The target is a bacterial thioredoxin-like fold domain-containing protein: MLKQITLAASMVLAGAQMALAEMQLVMVEQPGCAYCAAWNDEIAPAYPNTAEGRFAPLVRADLHIGPPKGVEYARRVNFTPTFILIDNGAEVARIEGYPGEDFFWPIFAKLLQDHSGFEPVGN

The starting binder is a nanobody of 115 residues: QLQLVESGGGLVQAGGSMRLSCAASRNVGGFIMGWHRQAPGKQRELVAKIYFSYTTYADSVKGRFTISRDNTKNTVYLQMNSLKVEDTAVYYCAAEFVEVPLEYWGQGTQVTVSS

Predicted starting complex, target first:
């Protein structure tokens, strides 16, 4: 009985350490932002249906209103769009600006791989 | 201010090779650097772009052209192999910011491919 309680406590501790981090991609935007409009036209329609977009759901933020509730940026946002990768409410990385559709996807996929357990093969 | 100066153009026979250079007046490591071309009577078209280690190419040049850069020299290159007469154009270097919609263009260099 004591040995099984000890094993259960160890499994609970391991389960607590395995609590899933909520990844989000915050897009900081503002009215009249040409590169924001380009991203919304080129990337946004497909984003929720990609492995990347399912792994890190999009949250939109206004530059002048500030961070969404429960989110902290590591530093001031100076450009729109700015894409902020959030792990449990805290910034872990960002992409400042928009390099176009051809470059956004490989850069974002690498950002996810570098800062999370993201794997493009169906995890 | 960013200035871009292309060089390396000239006359080349079909099937030949040529390397274009684009010298930047300052560090361009954070820019999207690209080559565009404009043939007589046609609109300017994208040839290749490079951003950090990532590259893209127009379908018409894939497998024949290679864009590269040397950040220590602030220089971007276009290696053009297996040249065709339809590659005849003025080739322009461009630099694009990713944070704001601002771009810079060179004056262009003529490439003429003879049969």
């Amino acid at each position: 009985m004591l040995k099984q309680i000890t094993l259960a406590a160890s499994m609970v501790l391991a389960g607590a350490q395995m609590a899933l981090a909520e990844m989000q991609l915050v897009m900081v935007e503002q009215p009249g932002c040409a590169y924001c409009a380009a991203w919304n036209d080129e990337i946004a329609p497909a984003y929720p249906n990609t492995a990347e977009g399912r792994f890190a759901p999009l949250v939109r933020a206004d530059l002048h209103i500030g961070p969404p509730k429960g989110v902290e940026y590591a530093r001031r946002v100076n450009f729109t769009p700015t894409f902020i990768l959030i792990d449990n409410g805290a910034e872990v990385a960002r992409i400042e600006g928009y390099p176009g559709e051809d470059f956004f996807w490989p850069i974002f996929a690498k950002l996810l791989q570098d800062h999370s357990g993201f794997e493009p093969v169906g995890n | 201010q960013l200035q871009l100066v292309e060089s390396g153009g000239g006359l080349v026979q079909a099937g030949g090779s040529m390397r274009l250079s684009c010298a930047a007046s300052r560090n361009v490591g954070g820019f999207i650097m690209g080559w565009h071309r404009q043939a007589p009577g046609k609109q300017r078209e994208l040839v290749a772009k490079i951003y950090f280690s990532y590259t893209t190419y127009a379908d018409s040049v894939k497998g024949r052209f290679t864009i590269s850069r040397d950040n220590t020299k602030n220089t971007v290159y276009l290696q053009m192999n297996s040249l065709k007469v339809e590659d005849t154009a003025v080739y322009y270097c461009a630099a694009e910011f990713v944070e704001v919609p601002l771009e810079y263009w060179g004056q262009g260099t003529q490439v003429t491919v003879s049969s």

The nanobody meets the target through all three complementarity-determining regions (CDRs). CDR1 and CDR2 cover a largely hydrophobic patch formed by target Pro99, Phe103, Pro106 and Ile107, with Asp102 alongside. CDR3 pairs with the backbone of target Tyr98 and also reaches target Tyr35 and Phe79. Residues are numbered sequentially along each chain, not by an antibody scheme.

All structures and binding effects described here are computed predictions, not experimental findings. Each variant is made from, and compared with, the best design so far, called the template.

## Variant 1: Glu99Val

Binder Glu99, in CDR3, rests against target Phe79. Assessed for binding to the target, the Glu99Val variant is predicted to bind about as strongly as the template. Valine keeps the contact with Phe79, which suggests that this ring does not require an acidic partner. The substitution is not retained.

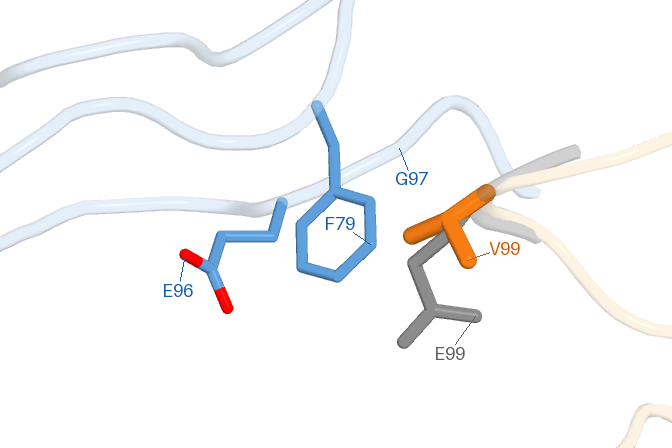
Glu99Val beside target Phe79, Glu96 and Gly97, with the old side chain in gray, the new one in orange and target residues in blue. These views use one predicted model apiece and draw its polar contacts as dashes; some don't hold up in repeat predictions, and the text doesn't count them.

## Variant 2: Ser53Glu

Binder Ser53, in CDR2, has no consistent contact with the target. Once Ser53Glu is introduced, the modelled interaction strengthens. The glutamate just reaches target Lys110. Attraction between opposite charges may explain the gain, although the contact is marginal. This variant becomes the template.

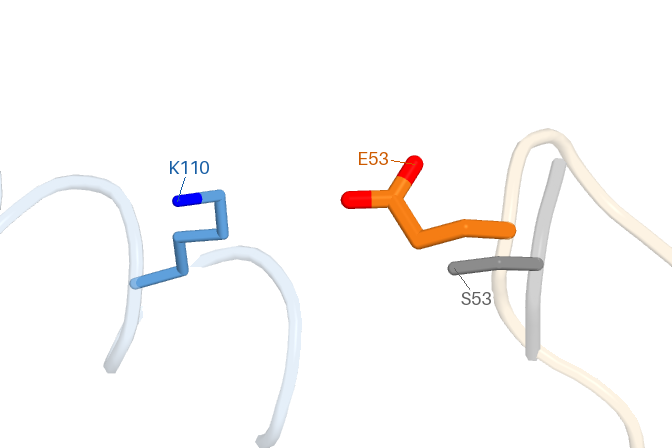
Ser53Glu shown with target Lys110.

## Variant 3: Tyr54Ile and Val100Trp

Binder Tyr54 lies on target Phe103, Pro106 and Ile107, while binder Val100 makes a backbone hydrogen bond to target Tyr35. Relative to the template, Tyr54Ile with Val100Trp is predicted to make a far poorer binder.

Isoleucine keeps the tyrosine's partners, but tryptophan lies against target Phe79 and the hydrogen bond is lost. Binder Glu99 also comes close to the like-charged target Glu96. The bulky indole may displace CDR3, though the two substitutions cannot be judged separately. Neither is kept.

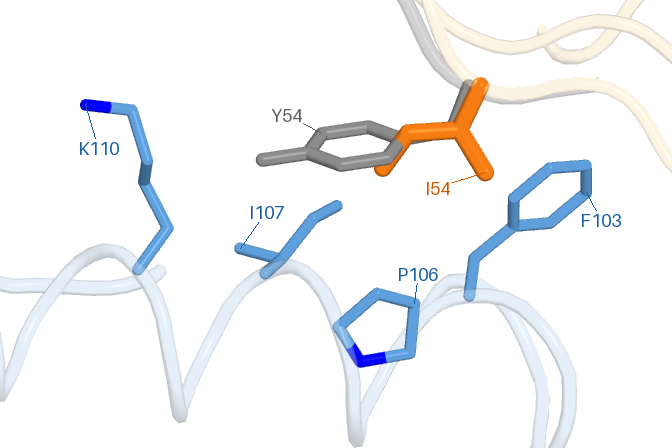
Tyr54Ile shown with target Phe103, Pro106, Ile107 and Lys110.

## Variant 4: Tyr51Ile and Pro101Gly

Binder Tyr51 contacts target Pro99, Phe103 and Ile107, and binder Pro101 sits against target Tyr35. Together, Tyr51Ile and Pro101Gly are predicted to reduce affinity sharply. The complex cannot be modelled reliably, so the new contacts are unknown. Removing an aromatic ring from the hydrophobic patch could be costly, as could loosening CDR3 with glycine. The template stands.

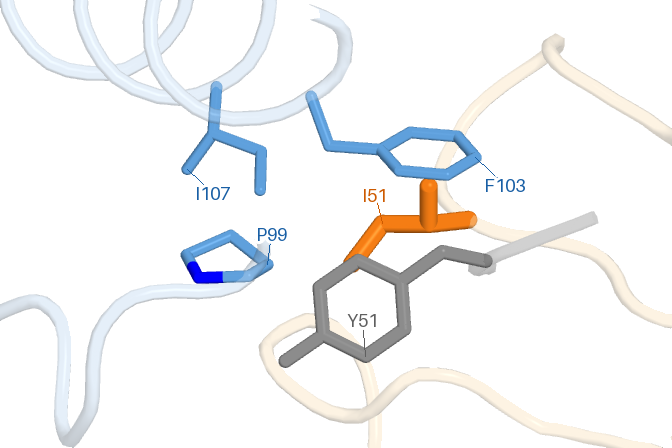
Tyr51Ile shown with target Pro99, Phe103 and Ile107.

## Variant 5: Thr56Lys and Phe97Tyr

Binder Thr56 touches target Asp102 and Phe103, and binder Phe97 forms a backbone hydrogen bond to target Tyr35. If Thr56Lys and Phe97Tyr are tested together, the variant is expected to come out ahead of the template.

Lys56 keeps the threonine's contacts and adds a salt bridge to Asp102, and binder Lys49 now bridges to the same aspartate. Tyr97 preserves the backbone bond. Better charge pairing around Asp102 is a plausible cause, but neither substitution can be credited alone. Both are carried forward.

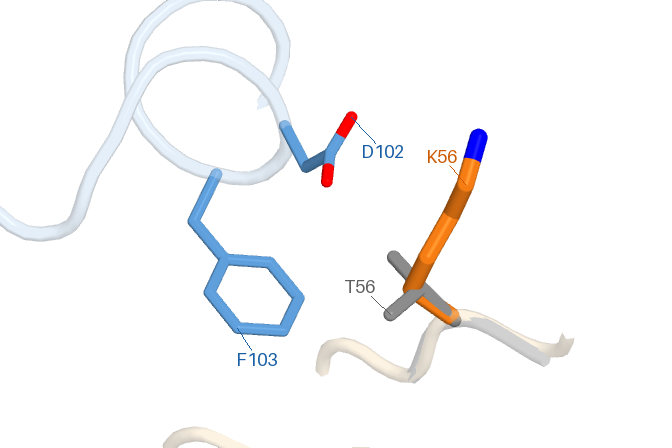
Thr56Lys shown with target Asp102 and Phe103.

## Variant 6: Ile32Val and Glu53Gly

Binder Ile32, in CDR1, lies against target Pro99 and Phe103, while binder Glu53 grazes target Lys110. With Ile32Val and Glu53Gly, the nanobody is computed to bind less strongly than the template.

Valine retains the isoleucine's partners, whereas glycine loses touch with the target. In CDR3, binder Glu96 gains a hydrogen bond to target Tyr35, and binder Glu99 approaches target Glu96. The decline may be electrostatic, with an attraction lost and a repulsion added. The pair is discarded.

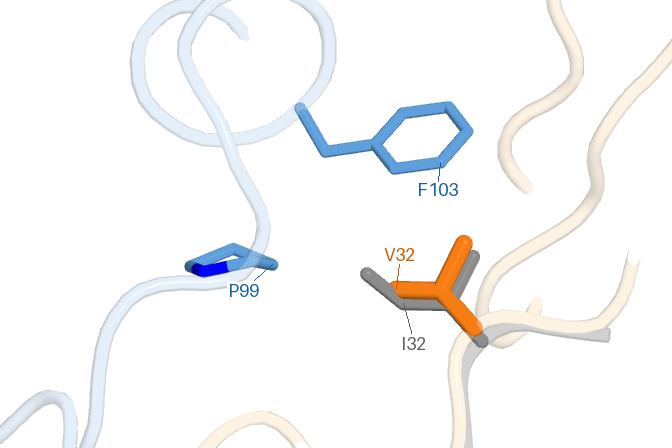
Ile32Val shown with target Pro99 and Phe103.

## Variant 7: Lys49Met

Binder Lys49 lies against target Asp102 and Phe103 and forms a salt bridge with the aspartate. When binding is assessed, the Lys49Met variant is predicted to bind far less strongly than the template. No dependable bound arrangement emerges. Methionine is similar to lysine in length but uncharged, so the positive charge is probably what matters here. Lys49 stays.

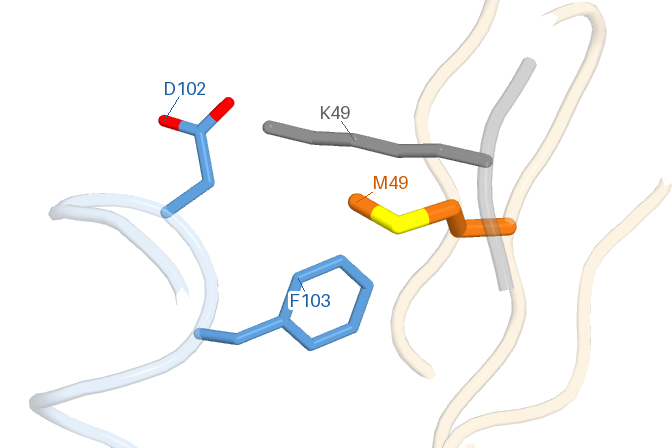
Lys49Met shown with target Asp102 and Phe103.

## Variant 8: Lys49Trp and Val100Leu

In this template, binder Lys49 pairs with target Asp102 beside Phe103, and binder Val100 only brushes target Tyr35. Once Lys49Trp and Val100Leu are introduced, the predicted interaction weakens greatly. Again the nanobody cannot be placed with confidence. Given the methionine result, losing the lysine could be explanation enough, leaving the effect of leucine unknown. Neither substitution is retained.

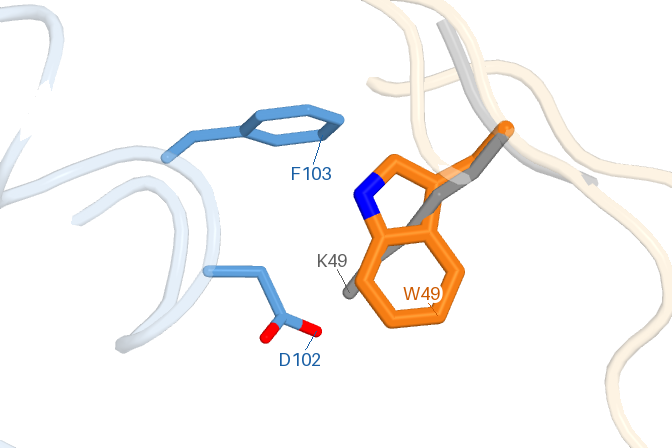
Lys49Trp shown with target Asp102 and Phe103, the variant superimposed on the template's pose.

## Variant 9: Val98Tyr and Val100Arg

Binder Val98 shares a backbone-to-backbone hydrogen bond with target Tyr98 and nestles against that residue and target Pro99. Binder Val100 lightly touches target Tyr35. Relative to the template, Val98Tyr with Val100Arg gives a much poorer predicted binder.

The new tyrosine spreads over target Tyr35, Gly97, Tyr98 and Pro99 and bonds to the backbone of target Glu96, but the original backbone pairing disappears. Arginine makes only glancing contact with Tyr35. Broader contact apparently fails to replace the pairing, although the arginine may also contribute to the loss. The template is unchanged.

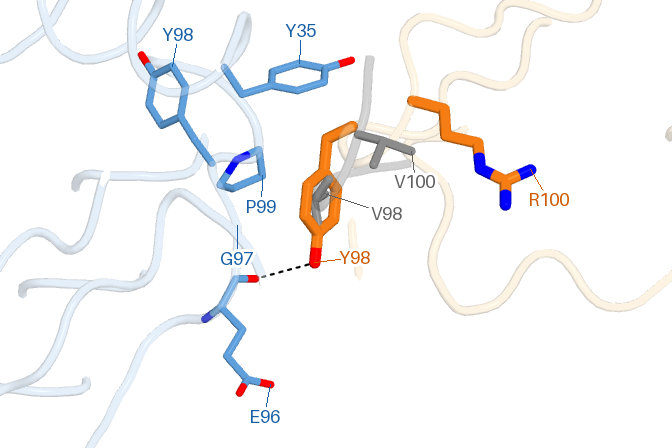
Val98Tyr and Val100Arg shown with target Tyr35, Glu96, Gly97, Tyr98 and Pro99.

## Variant 10: Glu99Lys and Val100Ala

Binder Glu99 rests on target Phe79, and binder Val100 skims target Tyr35. Compared with the template, Glu99Lys with Val100Ala is predicted to enhance affinity.

Lys99 keeps the Phe79 contact and reaches target Glu96, forming a salt bridge. Ala100 makes a backbone hydrogen bond to Tyr35, and binder Glu96 also bonds to that tyrosine. The gain could come from replacing an acid near a target acid, from a smaller side chain letting the loop settle, or from both. The pair enters the template.

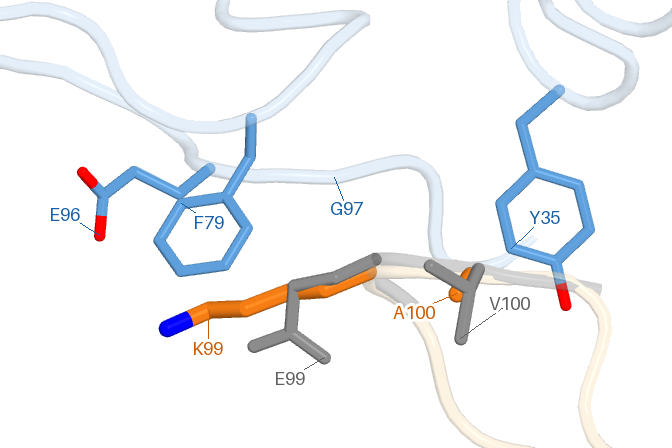
Glu99Lys and Val100Ala shown with target Tyr35, Phe79, Glu96 and Gly97.

## Variant 11: Tyr54Phe

Tyr54Phe removes the hydroxyl from the binder ring that covers target Phe103, Pro106 and Ile107. If tested, it is expected to come out roughly level with the template. Phenylalanine keeps these contacts and also meets target Lys110, so the hydroxyl seems to contribute little. The template keeps tyrosine.

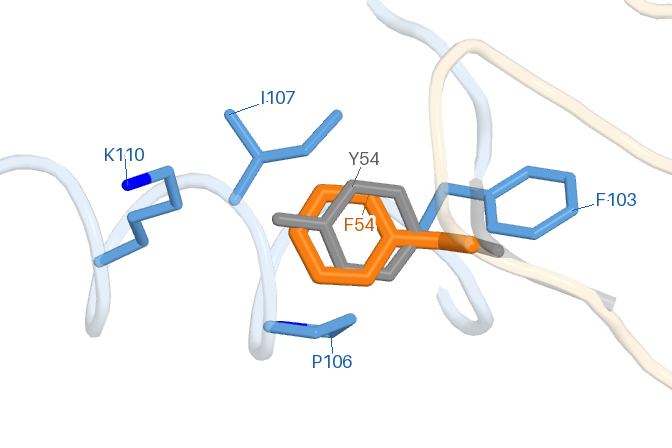
Tyr54Phe shown with target Phe103, Pro106, Ile107 and Lys110.

## Variant 12: Lys99Leu

Binder Lys99 lies against target Phe79 and Glu96, forming a salt bridge with the latter. The Lys99Leu variant, modelled in complex with the target, seems to bind about as well as the template. Leucine touches both residues without the bridge. This suggests that the bridge itself adds little, and that packing without a negative charge is sufficient. Lys99 remains.

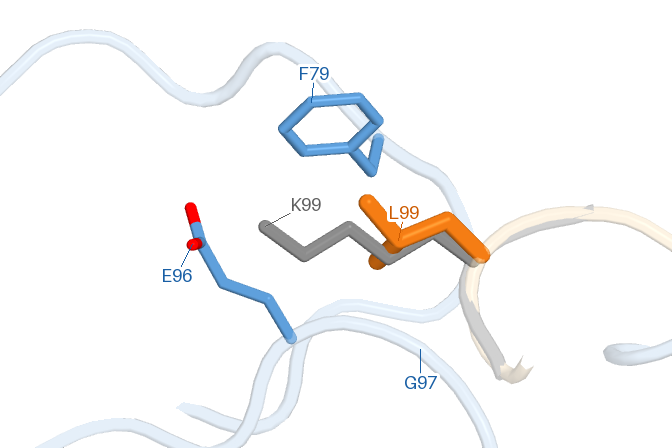
Lys99Leu shown with target Phe79, Glu96 and Gly97.

## Variant 13: Glu96Lys and Val98Leu

Binder Glu96 hydrogen-bonds to target Tyr35, while binder Val98 pairs with the backbone of target Tyr98 and touches target Pro99. Assessed for binding, the variant carrying Glu96Lys and Val98Leu is predicted to hold the target far less strongly than the template does.

Lysine still touches Tyr35, and leucine touches Tyr98 and Pro99, but both hydrogen bonds are gone. Binder Pro101 also loses contact with Tyr35. CDR3 appears to have lost its close fit, through either substitution or both. Neither is kept.

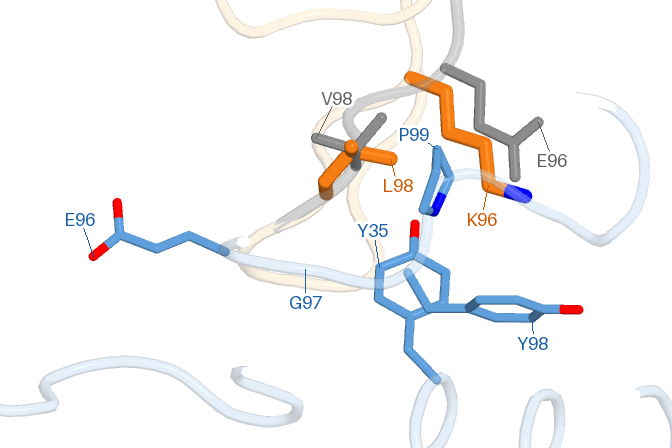
Val98Leu and Glu96Lys shown with target Tyr35, Glu96, Gly97, Tyr98 and Pro99.

## Variant 14: Ile32Val and Phe52Leu

Binder Ile32 contacts target Pro99 and Phe103, whereas binder Phe52 has no stable target partner. Once Ile32Val and Phe52Leu are introduced, the computed interaction strengthens.

Valine keeps the same partners and leucine just grazes target Ile107, so the contacts do not readily explain the gain. Ile32Val also appears in variant 6, with the opposite outcome, which suggests that the accompanying substitution or the template matters. Both substitutions are carried forward.

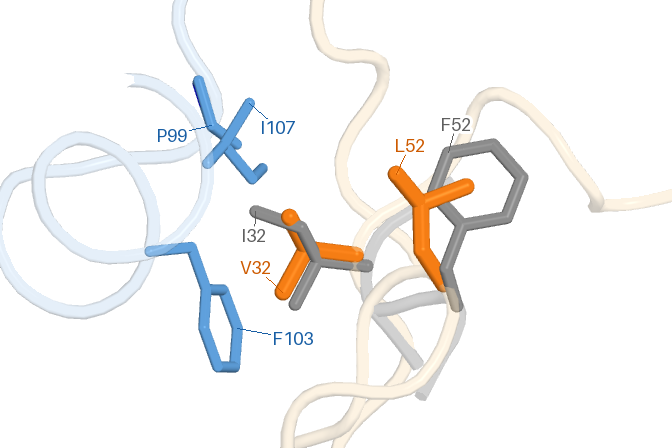
Ile32Val and Phe52Leu shown with target Pro99, Phe103 and Ile107.

## Variant 15: Tyr51Arg and Tyr97Trp

Binder Tyr51 spans target Pro99, Phe103 and Ile107, and binder Tyr97 makes a backbone hydrogen bond to target Tyr35. Modelled with the target, the variant bearing Tyr51Arg and Tyr97Trp is seemingly a weaker binder.

Tryptophan preserves the backbone bond, but arginine does not touch Ile107. Elsewhere, binder Tyr54 gains a hydrogen bond to the backbone of target Pro106, and binder Lys99 no longer packs against target Glu96. A flexible, charged side chain probably suits the hydrophobic patch less well than a ring, though a cost from tryptophan is possible. The template stands.

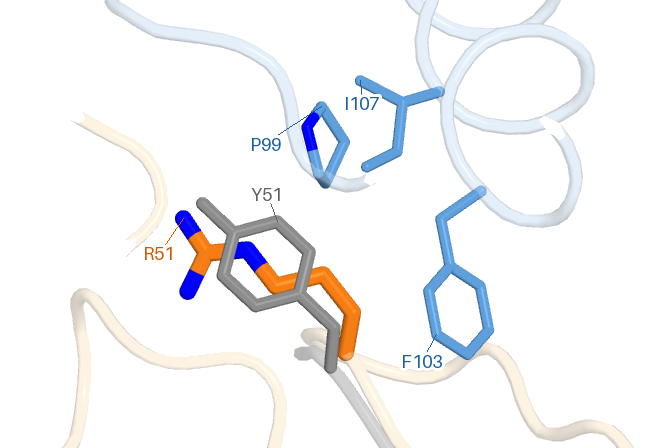
Tyr51Arg shown with target Pro99, Phe103 and Ile107.

## Variant 16: Tyr54Phe and Lys56Tyr

Binder Tyr54 covers target Phe103, Pro106 and Ile107, while binder Lys56 touches Phe103 and bridges to target Asp102. Relative to the template, Tyr54Phe with Lys56Tyr is predicted to make a roughly equivalent binder.

Tyr56 keeps the packing but loses the salt bridge, and binder Phe54 and Glu53 both lie against target Lys110. Because Tyr54Phe alone is about neutral in variant 11, the charge at position 56 appears dispensable, perhaps because binder Lys49 already pairs with Asp102. Neither substitution is adopted.

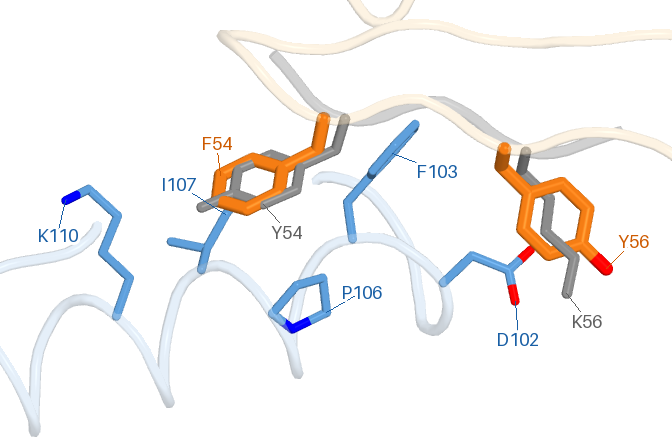
Tyr54Phe and Lys56Tyr shown with target Asp102, Phe103, Pro106, Ile107 and Lys110.

## Variant 17: Tyr54Leu

Tyr54Leu replaces the binder ring over target Phe103, Pro106 and Ile107 with an aliphatic side chain. Compared with the template, it is predicted to leave affinity about the same. Leucine reaches the same residues, so hydrophobic contact seems sufficient without aromaticity. The loss in variant 3 may therefore reflect Val100Trp or the different branching of isoleucine. Tyr54 stays.

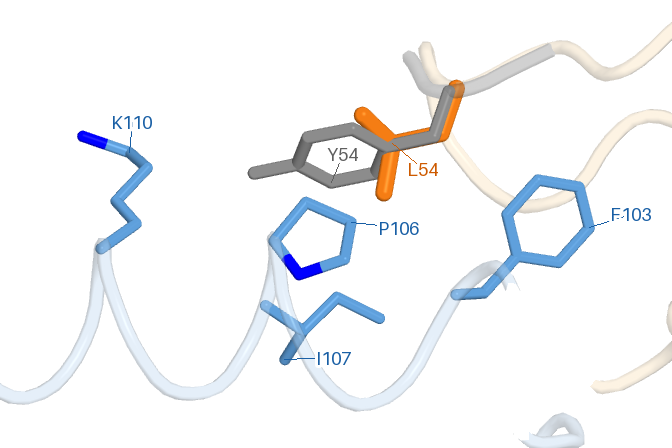
Tyr54Leu shown with target Phe103, Pro106, Ile107 and Lys110.

## Variant 18: Tyr51Val and Lys56Arg

Binder Tyr51 rests on target Pro99, Phe103 and Ile107, and binder Lys56 pairs with target Asp102 while touching Phe103. If tested, Tyr51Val with Lys56Arg is expected to come out far behind the template.

Valine reaches only Phe103, and arginine keeps the lysine's packing without its salt bridge. Since variant 16 tolerates losing that bridge, reduced coverage at position 51 is the likelier cause, although it is not isolated here. The pair is discarded.

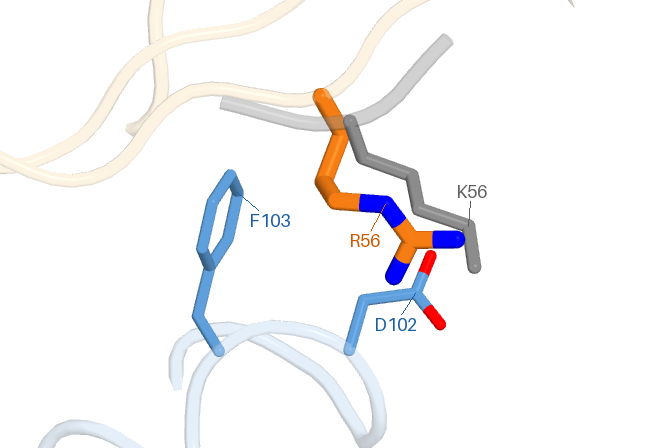
Lys56Arg shown with target Asp102 and Phe103.

## The resulting design

The best design is variant 14, which is predicted to bind far more strongly than the starting nanobody. It carries Ile32Val, Phe52Leu, Ser53Glu, Thr56Lys, Phe97Tyr, Glu99Lys and Val100Ala.

Its sequence is: QLQLVESGGGLVQAGGSMRLSCAASRNVGGFVMGWHRQAPGKQRELVAKIYLEYTKYADSVKGRFTISRDNTKNTVYLQMNSLKVEDTAVYYCAAEYVKAPLEYWGQGTQVTVSS

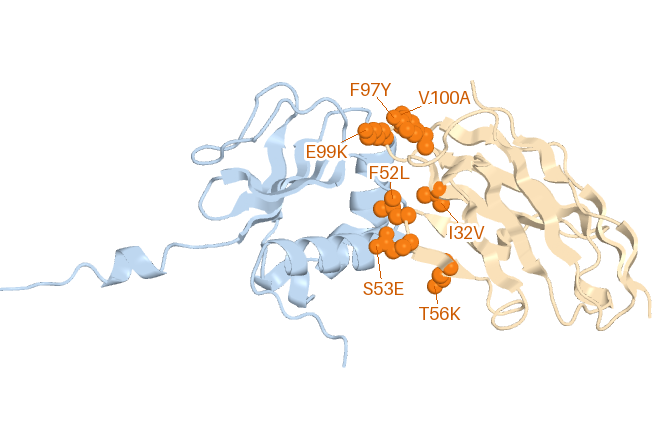
The whole final complex, with the target in pale blue, the binder in pale orange and side chains that differ from the start as orange spheres.

Around target Phe103, the predictions favor hydrophobic coverage bordered by complementary charges. On the binder, this means tyrosine at 51, an aliphatic residue such as valine at 32, and tyrosine, phenylalanine or leucine at 54. Single substitutions support binder Lys49 opposite target Asp102 and binder Glu53 near target Lys110. Binder position 56 accepts lysine or tyrosine.

In CDR3, the predictions favor side chains that preserve the hydrogen bonds. Binder Val98 pairs with the backbone of target Tyr98, while binder Glu96, Tyr97, Ala100 and Pro101 gather around target Tyr35. Lysine or leucine serves at binder position 99, beside target Phe79 and Glu96.

The clearest change to avoid is removing binder Lys49. The predictions also disfavor designs that replace binder Tyr51, enlarge residue 98 or 100, reverse the charge at 96 or put glycine at 101, although that evidence comes entirely from paired substitutions.